Engineer: What surface does this antibody Fv cover on its target, a helix-turn-helix transcriptional regulator from Methylopumilus?

The target sequence is MDDKHPLLISACEYIEINLHRKIMILELKQHTKCSERTLQLIFKKHLNKSPFQYIEEQRLLKAHELIKQYKQSKKITDIAHEAGFRHLGRFSVKFKKRFGVSASDLAKKDSN

The starting design is VH: QITLKESGPTLVKPTQTLTLTCTVSGFSLESRTAHWIRQPPGKALEWLGVIAGYTLRFYNAAFMSRLTITKDNSKNQVVLTMNNMDPVDTATYYCARTDLKIGSFAYWGQGTLVTVSS VL: DIQMTQSPSSLSASVGDRVTITCKASQDISDNLAWYQQKPGKAPKLLIYDASNRVTGVPDRFSGSGYGTDFTFTISSLQPEDIATYFCQQRYRTPFTFGQGTKLEIK

Predicted complex (target, then binder):
């Protein structure tokens, strides 16, 4: 089986640029010029995630980064939307599950 | 207009750790994906590795044991760390980026010469 | 790793000449081949991608062809400003690899 590193790199770059908005599987297929099955297989093989699971993880990591950058200078709702989340209740649950701390508590954290 | 700029030390002693920073800028840049590529004096370019997104990393196996690439999107920075430097690692170090539609390295920093010497 | 072998290693030609540089990949890379120009002290400049596609703004005297393992880069009418080293590069798989370069000089 040939290594598909360049295809995966291309897909991940596309996802990063478009993270702020809904990403349809069709546009990933068109960008990478491969089937949905191939995308599922390369993401699973190299990242142990579906493309959707990868996108969600990237959004959570982006939200975490933005919260640490802005702290309390920007509303959590605005940060979540900037990271690409459309549903704040789901964001809050996923964020706490992923990082062990709520988004609002992370924003309040003051490292003197 | 995407631009890249390498910064860091120009002289490193053998066994020391090299840290180079690539600062990426552009009016509508949403991605801080960057590749590190070096060129020893008078020799071919050597691809070192890439980081894309928060978690995707590929490294050239020849450097993998000594090489870490990280990024901080809030600072528009991609950082190369290379341990246990040796005189053979003397090279011009570039950061470079592909264009999404072209797929090849369309954007290069000016490069920084790193000399490894006592 | 995929090795990229260029020939010739250096080349001297007159203004107006047709210049041809070849690049051979150690395995089939389809059309995943780029050509770069590098002037002394400068970063590489991408000229050709996917074996034959010219980057916007690159003069049409520069062209590329080939598929599989054998690739050709051509300057149809050499100009004084074309003095540089030219490299091929495969992007079929990591690690991405470059040819050793062809140094082009004008007589």
């Amino acid at each position: 089986m040939d290594d598909k590193h360049p295809l995966l790199i291309s897909a991940c770059e596309y996802i990063e640029i478009n993270l702020h908005r809904k990403i349809m599987i069709l546009e990933l297929k068109q960008h990478t010029k491969c089937s949905e099955r191939t995308l599922q297989l390369i993401f699973k093989k190299h990242l142990n995630k579906s493309p959707f699971q990868y996108i969600e993880e990237q959004r959570l990591l982006k939200a975490h980064e933005l919260i640490k950058q802005y702290k309390q200078s920007k509303k959590i709702t605005d940060i979540a939307h900037e990271a690409g989340f459309r549903h704040l209740g789901r964001f809050s649950v996923k964020f706490k599950k992923r990082f062990g701390v709520s988004a609002s508590d992370l924003a309040k954290k003051d490292s003197n | 207009q995407i631009t890249l700029k390498e910064s860091g030390p120009t002289l490193v002693k053998p066994t020391q750790t090299l840290t180079l920073t690539c600062t990426v800028s552009g009016f509508s840049l949403e991605s801080r994906t960057a590749h590190w590529i070096r060129q020893p004096p008078g020799k071919a370019l050597e691809w070192l590795g890439v980081i894309a997104g928060y978690t995707l990393r590929f490294y050239n196996a020849a450097f993998m044991s000594r090489l870490t690439i990280t990024k901080d999107n809030s600072k528009n920075q991609v950082v190369l760390t290379m341990n246990n430097m040796d005189p053979v690692d003397t090279a011009t170090y570039y950061c470079a980026r592909t264009d999404l539609k072209i797929g090849s390295f369309a954007y290069w920093g000016q490069g920084t010469l790193v000399t490894v010497s006592s | 790793d995929i090795q990229m072998t260029q020939s010739p290693s250096s080349l001297s030609a007159s203004v107006g000449d047709r210049v041809t540089i070849t690049c051979k990949a150690s395995q089939d890379i389809s059309d995943n081949l780029a050509w770069y120009q590098q002037k002394p002290g400068k970063a590489p400049k991408l000229l050709i991608y996917d074996a034959s596609n010219r980057v916007t703004g690159v003069p049409d005297r520069f062209s590329g062809s080939g598929y599989g393992t054998d690739f050709t880069f051509t300057i149809s009418s050499l100009q004084p400003e074309d003095i540089a080293t030219y490299f091929c590069q495969q992007r079929y798989r990591t690690p991405f690899t470059f040819g050793q370069g062809t140094k082009l000089e004008i007589k």

Analyst: A mostly helical one, with a hydrophobic patch at Pro6, Leu8, Ile9 and Cys12, the acidic Glu13 and Glu16 beside Ile17, and a stretch from Gln58 to Glu65. Numbering is sequential along each chain. Binder residues carry VH or VL, and all others are the target's. The structures and binding effects, however plausible, are predictions rather than measurements.

Engineer: What happens with VH Thr33 to Asn and VH Leu56 to Tyr?

Analyst: Computed binding goes down sharply against the starting design, our baseline. VH Thr33 touches Glu13 and hydrogen-bonds to Glu16, while VH Leu56 rests against Leu8, Ile9 and Cyus12. The variant cannot be placed reliably, so neither replacement can be singled out.

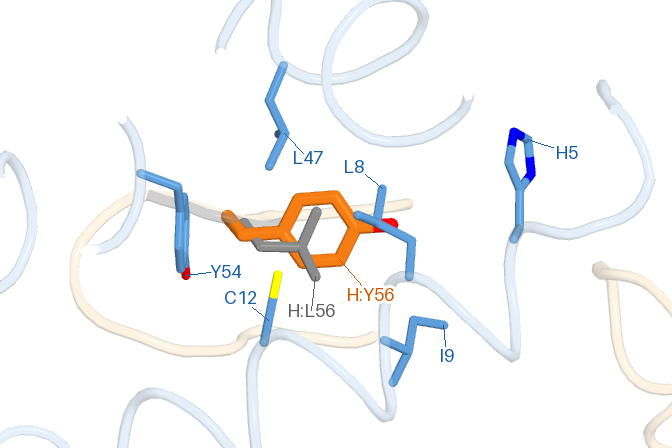
VH Leu56 to Tyr near target Leu8, Ile9 and Cys12, with the old side chain gray, the new one orange and target residues blue. These views use one predicted model apiece and draw its polar contacts as dashes; the discussion ignores those that don't recur across predictions.

Engineer: And VH Leu56 to Phe with VH Phe58 to Leu?

Analyst: Computed binding holds about level, so the baseline stays. VH Phe56 trades Cys12 for Leu47, while VH Leu58 keeps His5 but leaves Leu8 and Ile9. The patch seems to tolerate some rearrangement of hydrophobic bulk.

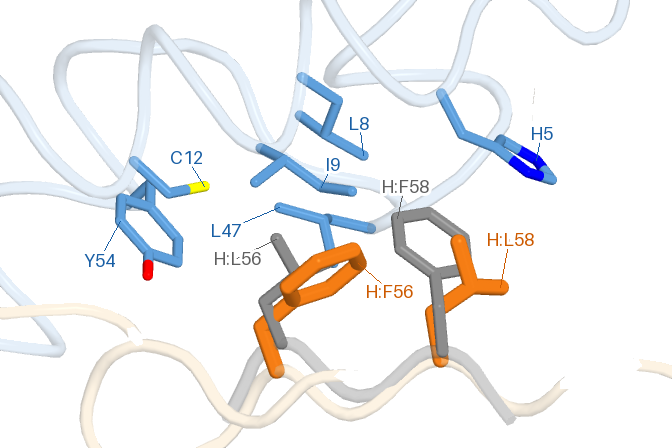
VH Leu56 to Phe and VH Phe58 to Leu near target His5, Leu8, Ile9 and Leu47.

Engineer: What if VH Phe58 to Leu comes with VH Glu30 to Thr?

Analyst: That is a predicted loss. VH Leu58 retains His5 and Ile9 but gives up Leu8, and VH position 30 only grazes the target either way. The salt bridge from VH Lys71 to Glu16 disappears, but the previous variant loses it too, so the cause is unclear.

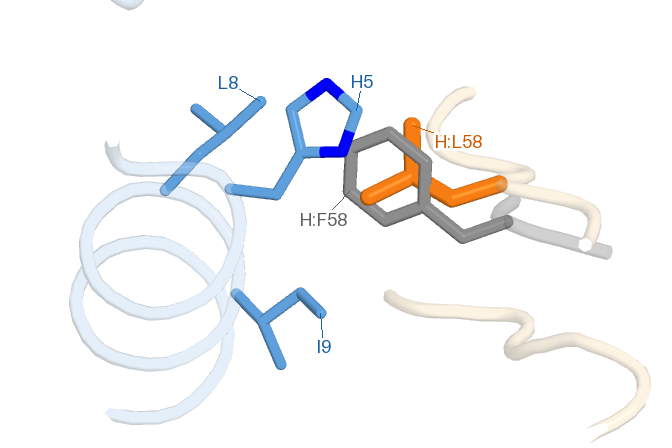
VH Phe58 to Leu near target His5, Leu8 and Ile9.

Engineer: How about VH Ser31 to Tyr and VH Tyr54 to Met?

Analyst: The predicted loss is large. VH Tyr31 lacks serine's hydrogen bond to Glu16 and its contact with Ile17. VH Tyr54 lies along Gln58, Leu61, Lys62 and Glu65, hydrogen-bonding at both ends, whereas methionine keeps only Leu61. Either replacement could be costly.

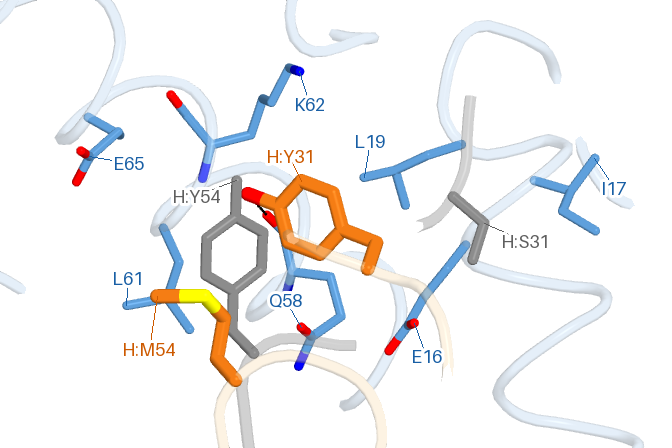
VH Ser31 to Tyr and VH Tyr54 to Met near target Glu16, Ile17, Leu61 and Glu65.

Engineer: And VH Ser31 to Arg with VH Tyr54 to Lys?

Analyst: Computed binding goes far down. VH Lys54 keeps Leu61 and forms a salt bridge with Glu65, but leaves Gln58 and Lys62. VH Arg31 touches Ile17 without bonding to Glu16. Complementary charge apparently cannot make up for the lost fit.

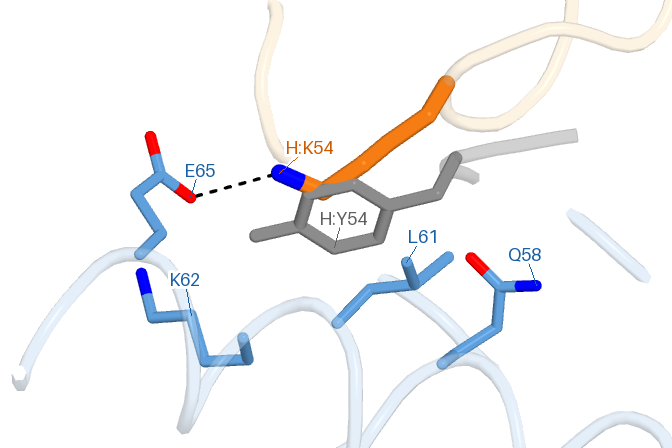
VH Tyr54 to Lys near target Gln58, Leu61, Lys62 and Glu65.

Engineer: What about VH Ser31 to Asp and VH Val50 to Trp?

Analyst: They bring a large predicted loss, with no dependable structure to explain it. Aspartate might repel Glu16, and tryptophan might crowd the spot where valine meets Ile9.

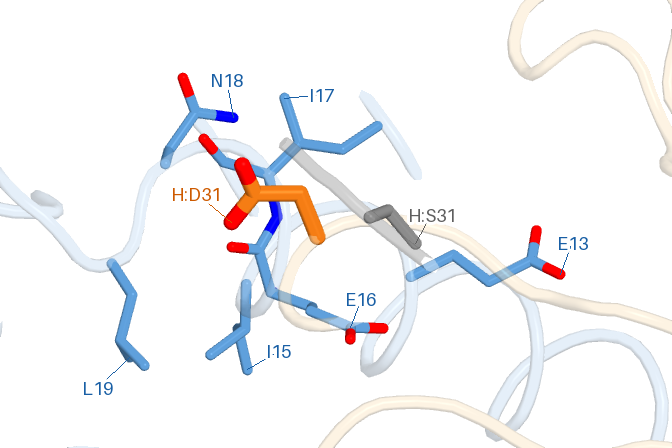
VH Ser31 to Asp near target Glu13, Glu16 and Ile17, with the variant overlaid on the baseline pose.

Engineer: What do VH Arg97 to Gln and VL Arg93 to Ser do?

Analyst: Computed binding goes up, and both enter the baseline. The contacts don't explain why. VH position 97 has no consistent target partner before or after, and VL position 93 only brushes Asp3 and Pro6 in either form.

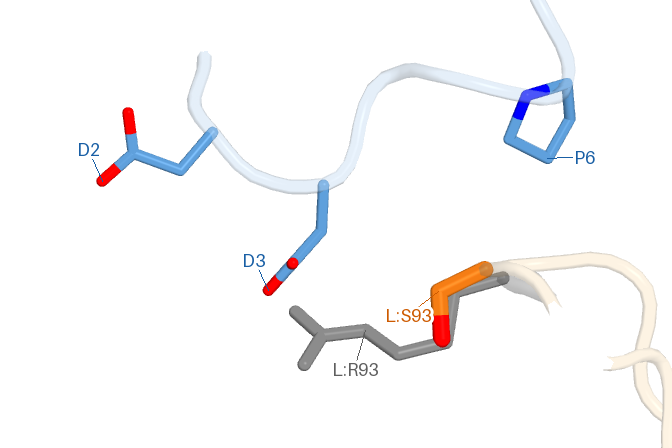
VL Arg93 to Ser near target Asp2, Asp3 and Pro6.

Engineer: From there, what about VL Thr94 to Lys?

Analyst: This replacement alone gives a large predicted loss. In the starting structure, the threonine sits against His5 and hydrogen-bonds to it. A long, charged lysine may not fit there, though the variant's placement is too uncertain to tell.

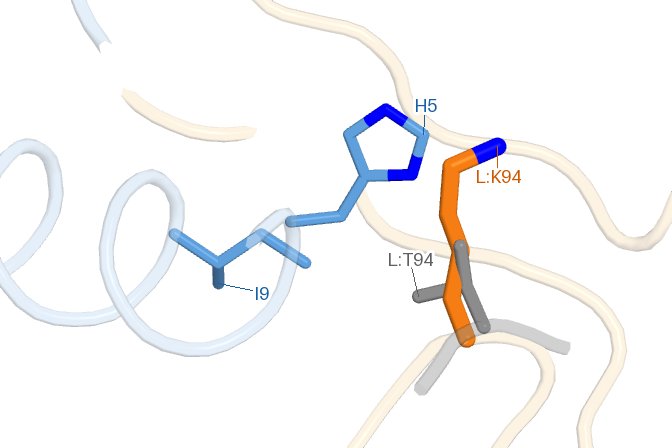
VL Thr94 to Lys near target His5 and Ile9.

Engineer: And VH Ser31 to Gly?

Analyst: Computed binding goes down steeply. The baseline serine leans on Ile17, which glycine hardly reaches, and Glu16 loses its hydrogen bonds to VH Thr33 and VH Gly53. Glycine's flexibility may unsettle CDR-H1 and its neighbours.

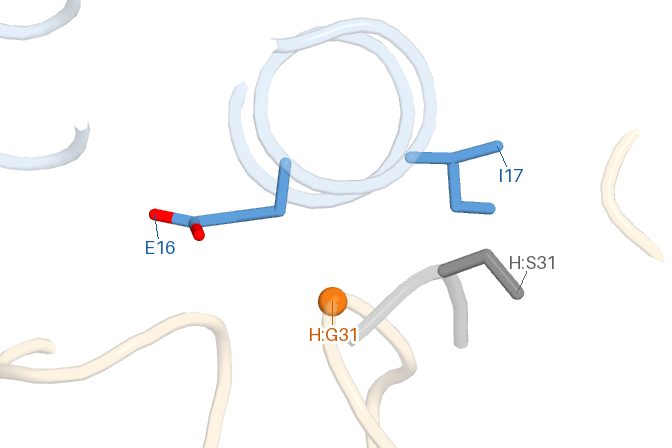
VH Ser31 to Gly near target Glu16 and Ile17.

Engineer: How does VH Gly53 to Arg fare with VH Leu56 to Tyr?

Analyst: The predicted loss is large, and no trustworthy pose emerges. VH Gly53 makes a backbone hydrogen bond to Glu16, where arginine may lack room. Both variants with VH Tyr56 fare badly, but neither isolates it.

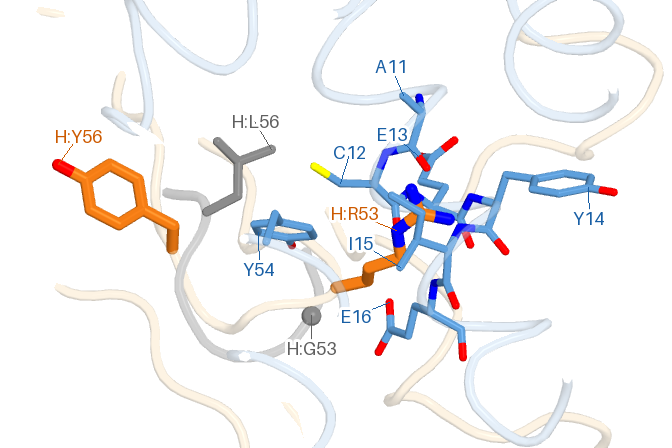
VH Gly53 to Arg and VH Leu56 to Tyr near target Cys12, Glu16 and Tyr54, with the variant overlaid on the baseline pose.

Engineer: What about VH Ala52 to Val and VH Gly103 to Lys?

Analyst: This variant shows a predicted gain and becomes the baseline. VH Val52 settles against Cys12 and Glu13, where alanine only skims the surface. VH Lys103 hydrogen-bonds to the backbone of His31, whereas glycine has no steady partner. Together these may outweigh the contacts lost elsewhere, including the bond from VH Gly53 to Glu16.

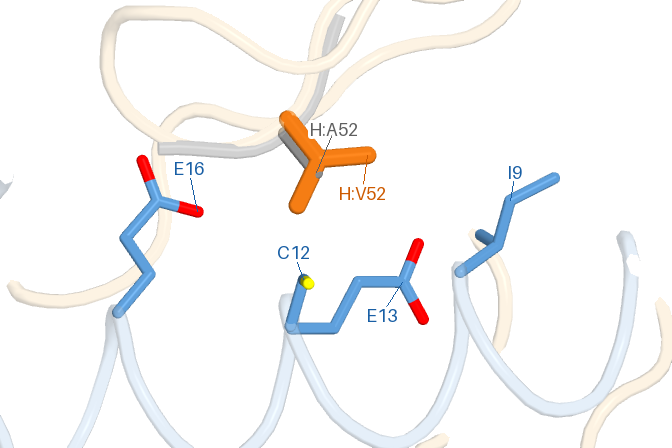
VH Ala52 to Val near target Ile9, Cys12, Glu13 and Glu16.

Engineer: And VH Gly53 to Asp with VH Tyr54 to Leu?

Analyst: Computed binding goes down a long way. VH Asp53 gains a hydrogen bond to the target's own Tyr54 and touches Gln58, but VH Leu54 holds only Leu61. Leucine lacks tyrosine's broad ring and hydroxyl, which may account for the drop.

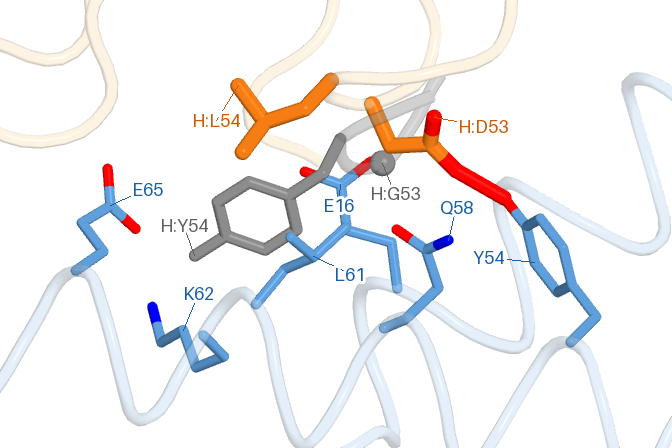
VH Gly53 to Asp and VH Tyr54 to Leu near target Tyr54, Gln58, Leu61 and Glu65.

Engineer: What comes of VH Tyr54 to Gln and VH Phe58 to Ser?

Analyst: A large predicted loss. VH Gln54 preserves the hydrogen bonds to Gln58 and Glu65, yet lies snugly only against Leu61. VH Ser58 meets Asp3 instead of His5, Leu8 and Ile9. Hydrogen bonds seem insufficient when so much nonpolar contact goes.

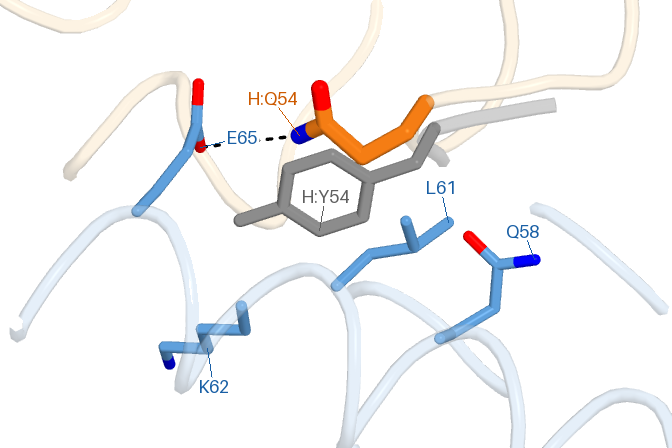
VH Tyr54 to Gln near target Gln58, Leu61, Lys62 and Glu65.

Engineer: How about VH Lys103 to Arg and VL Phe96 to Leu?

Analyst: Computed binding goes down. VH Arg103 touches His31 without lysine's backbone hydrogen bond, and brings its positive charge close to Lys33. The smaller VL Leu96 nearly loses touch with Pro6.

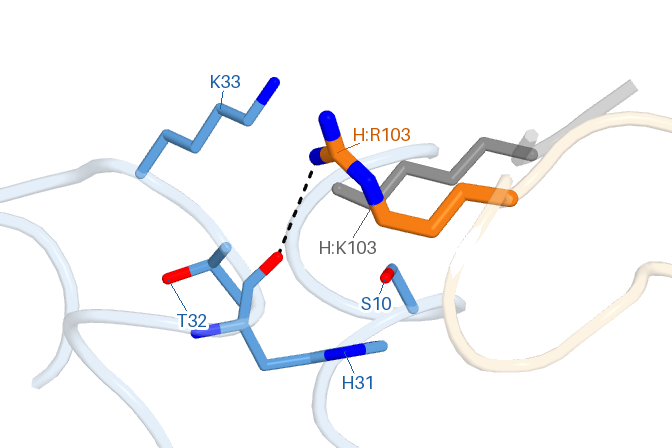
VH Lys103 to Arg near target His31, Thr32 and Lys33.

Engineer: And VH Lys103 to Arg with VH Thr55 to Arg?

Analyst: That pair also gives a predicted loss. The hydrogen bonds to His31 and Gln58 vanish, while VH Arg103 sits near Lys33 and VH Arg55 near the target's Arg98. Repulsion is plausible at both sites.

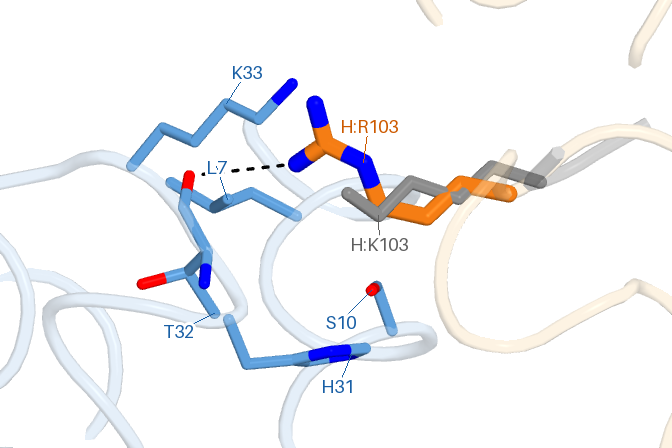
VH Lys103 to Arg near target Ser10, His31 and Lys33.

Engineer: What about VH Glu30 to Asn with VL Phe96 to Leu?

Analyst: Computed binding is essentially unchanged, and the baseline stays. The replacements loosen contact with Ile17 and Pro6, respectively, at little apparent cost. That suggests VH Arg103 is the costlier member of the earlier pair with VL Leu96.

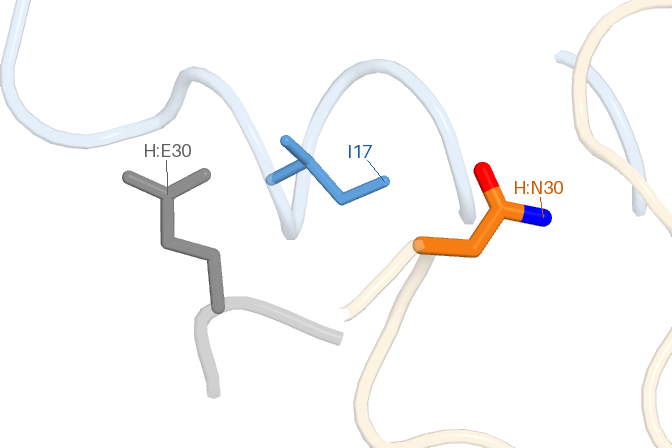
VH Glu30 to Asn near target Ile17, with the baseline binder overlaid on the variant's pose.

Engineer: And VH Phe58 to Ile?

Analyst: Computed binding goes up, making this the baseline. Isoleucine gives up His5 and Leu8 but keeps Ile9, which VL Phe96 now reaches too. Its compact, branched shape may let the chains fit better around Ile9. The variants with leucine here show no gain, though each carries a second replacement.

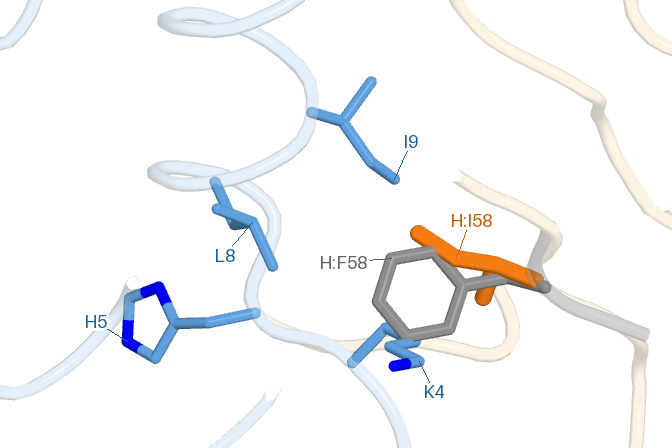
VH Phe58 to Ile near target His5, Leu8 and Ile9.

Engineer: What happens with VH Gly53 to Asn and VL Phe96 to Glu?

Analyst: There is a large predicted loss. VH Asn53 adds a hydrogen bond to target Tyr54, but VL Glu96 leaves Ile9 and sets a charge against nonpolar Pro6. The bonds from VH Thr33 to Glu16 and VH His35 to Glu13 also disappear, so the disturbance seems to spread.

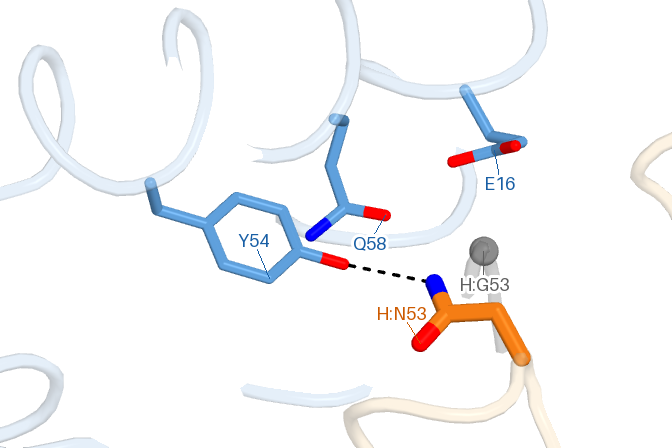
VH Gly53 to Asn near target Glu16, Tyr54 and Gln58.

Engineer: Which design comes out best overall?

Analyst: The one combining VH Ala52 to Val, VH Phe58 to Ile, VH Arg97 to Gln, VH Gly103 to Lys and VL Arg93 to Ser. Its predicted gain over the start is large, and its interface is modelled with confidence.

Its sequence is VH: QITLKESGPTLVKPTQTLTLTCTVSGFSLESRTAHWIRQPPGKALEWLGVIVGYTLRIYNAAFMSRLTITKDNSKNQVVLTMNNMDPVDTATYYCAQTDLKIKSFAYWGQGTLVTVSS VL: DIQMTQSPSSLSASVGDRVTITCKASQDISDNLAWYQQKPGKAPKLLIYDASNRVTGVPDRFSGSGYGTDFTFTISSLQPEDIATYFCQQRYSTPFTFGQGTKLEIK

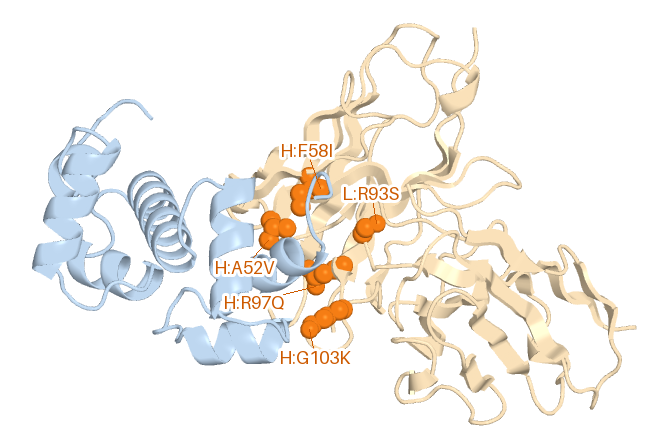
The whole final complex, with the target pale blue, the binder pale orange and side chains that differ from the start as orange spheres.

Engineer: So what does this target want from a binder?

Analyst: The predictions favor medium-sized hydrophobic side chains over Leu8, Ile9 and Cys12, as in VH Val50, VH Val52, VH Leu56 and VH Ile58, with VL Thr94 and VL Phe96 covering Pro6. Glu13 and Glu16 take hydrogen bonds from VH Thr33, VH His35 and VH Thr98, plus a salt bridge from VH Lys71, while VH Ser31 and VH Leu100 cover Ile17. VH Tyr54 supplies a ring and a hydroxyl along Gln58 to Glu65, VH Thr55 bonds to Gln58, and VH Lys103 reaches the backbone of His31.

They argue most directly against glycine at VH 31 and lysine at VL 94. Paired replacements also caution against giving up VH Tyr54 or VH Gly53, putting charged or polar groups on the hydrophobic patch, and placing arginine near the target's Lys33 or Arg98.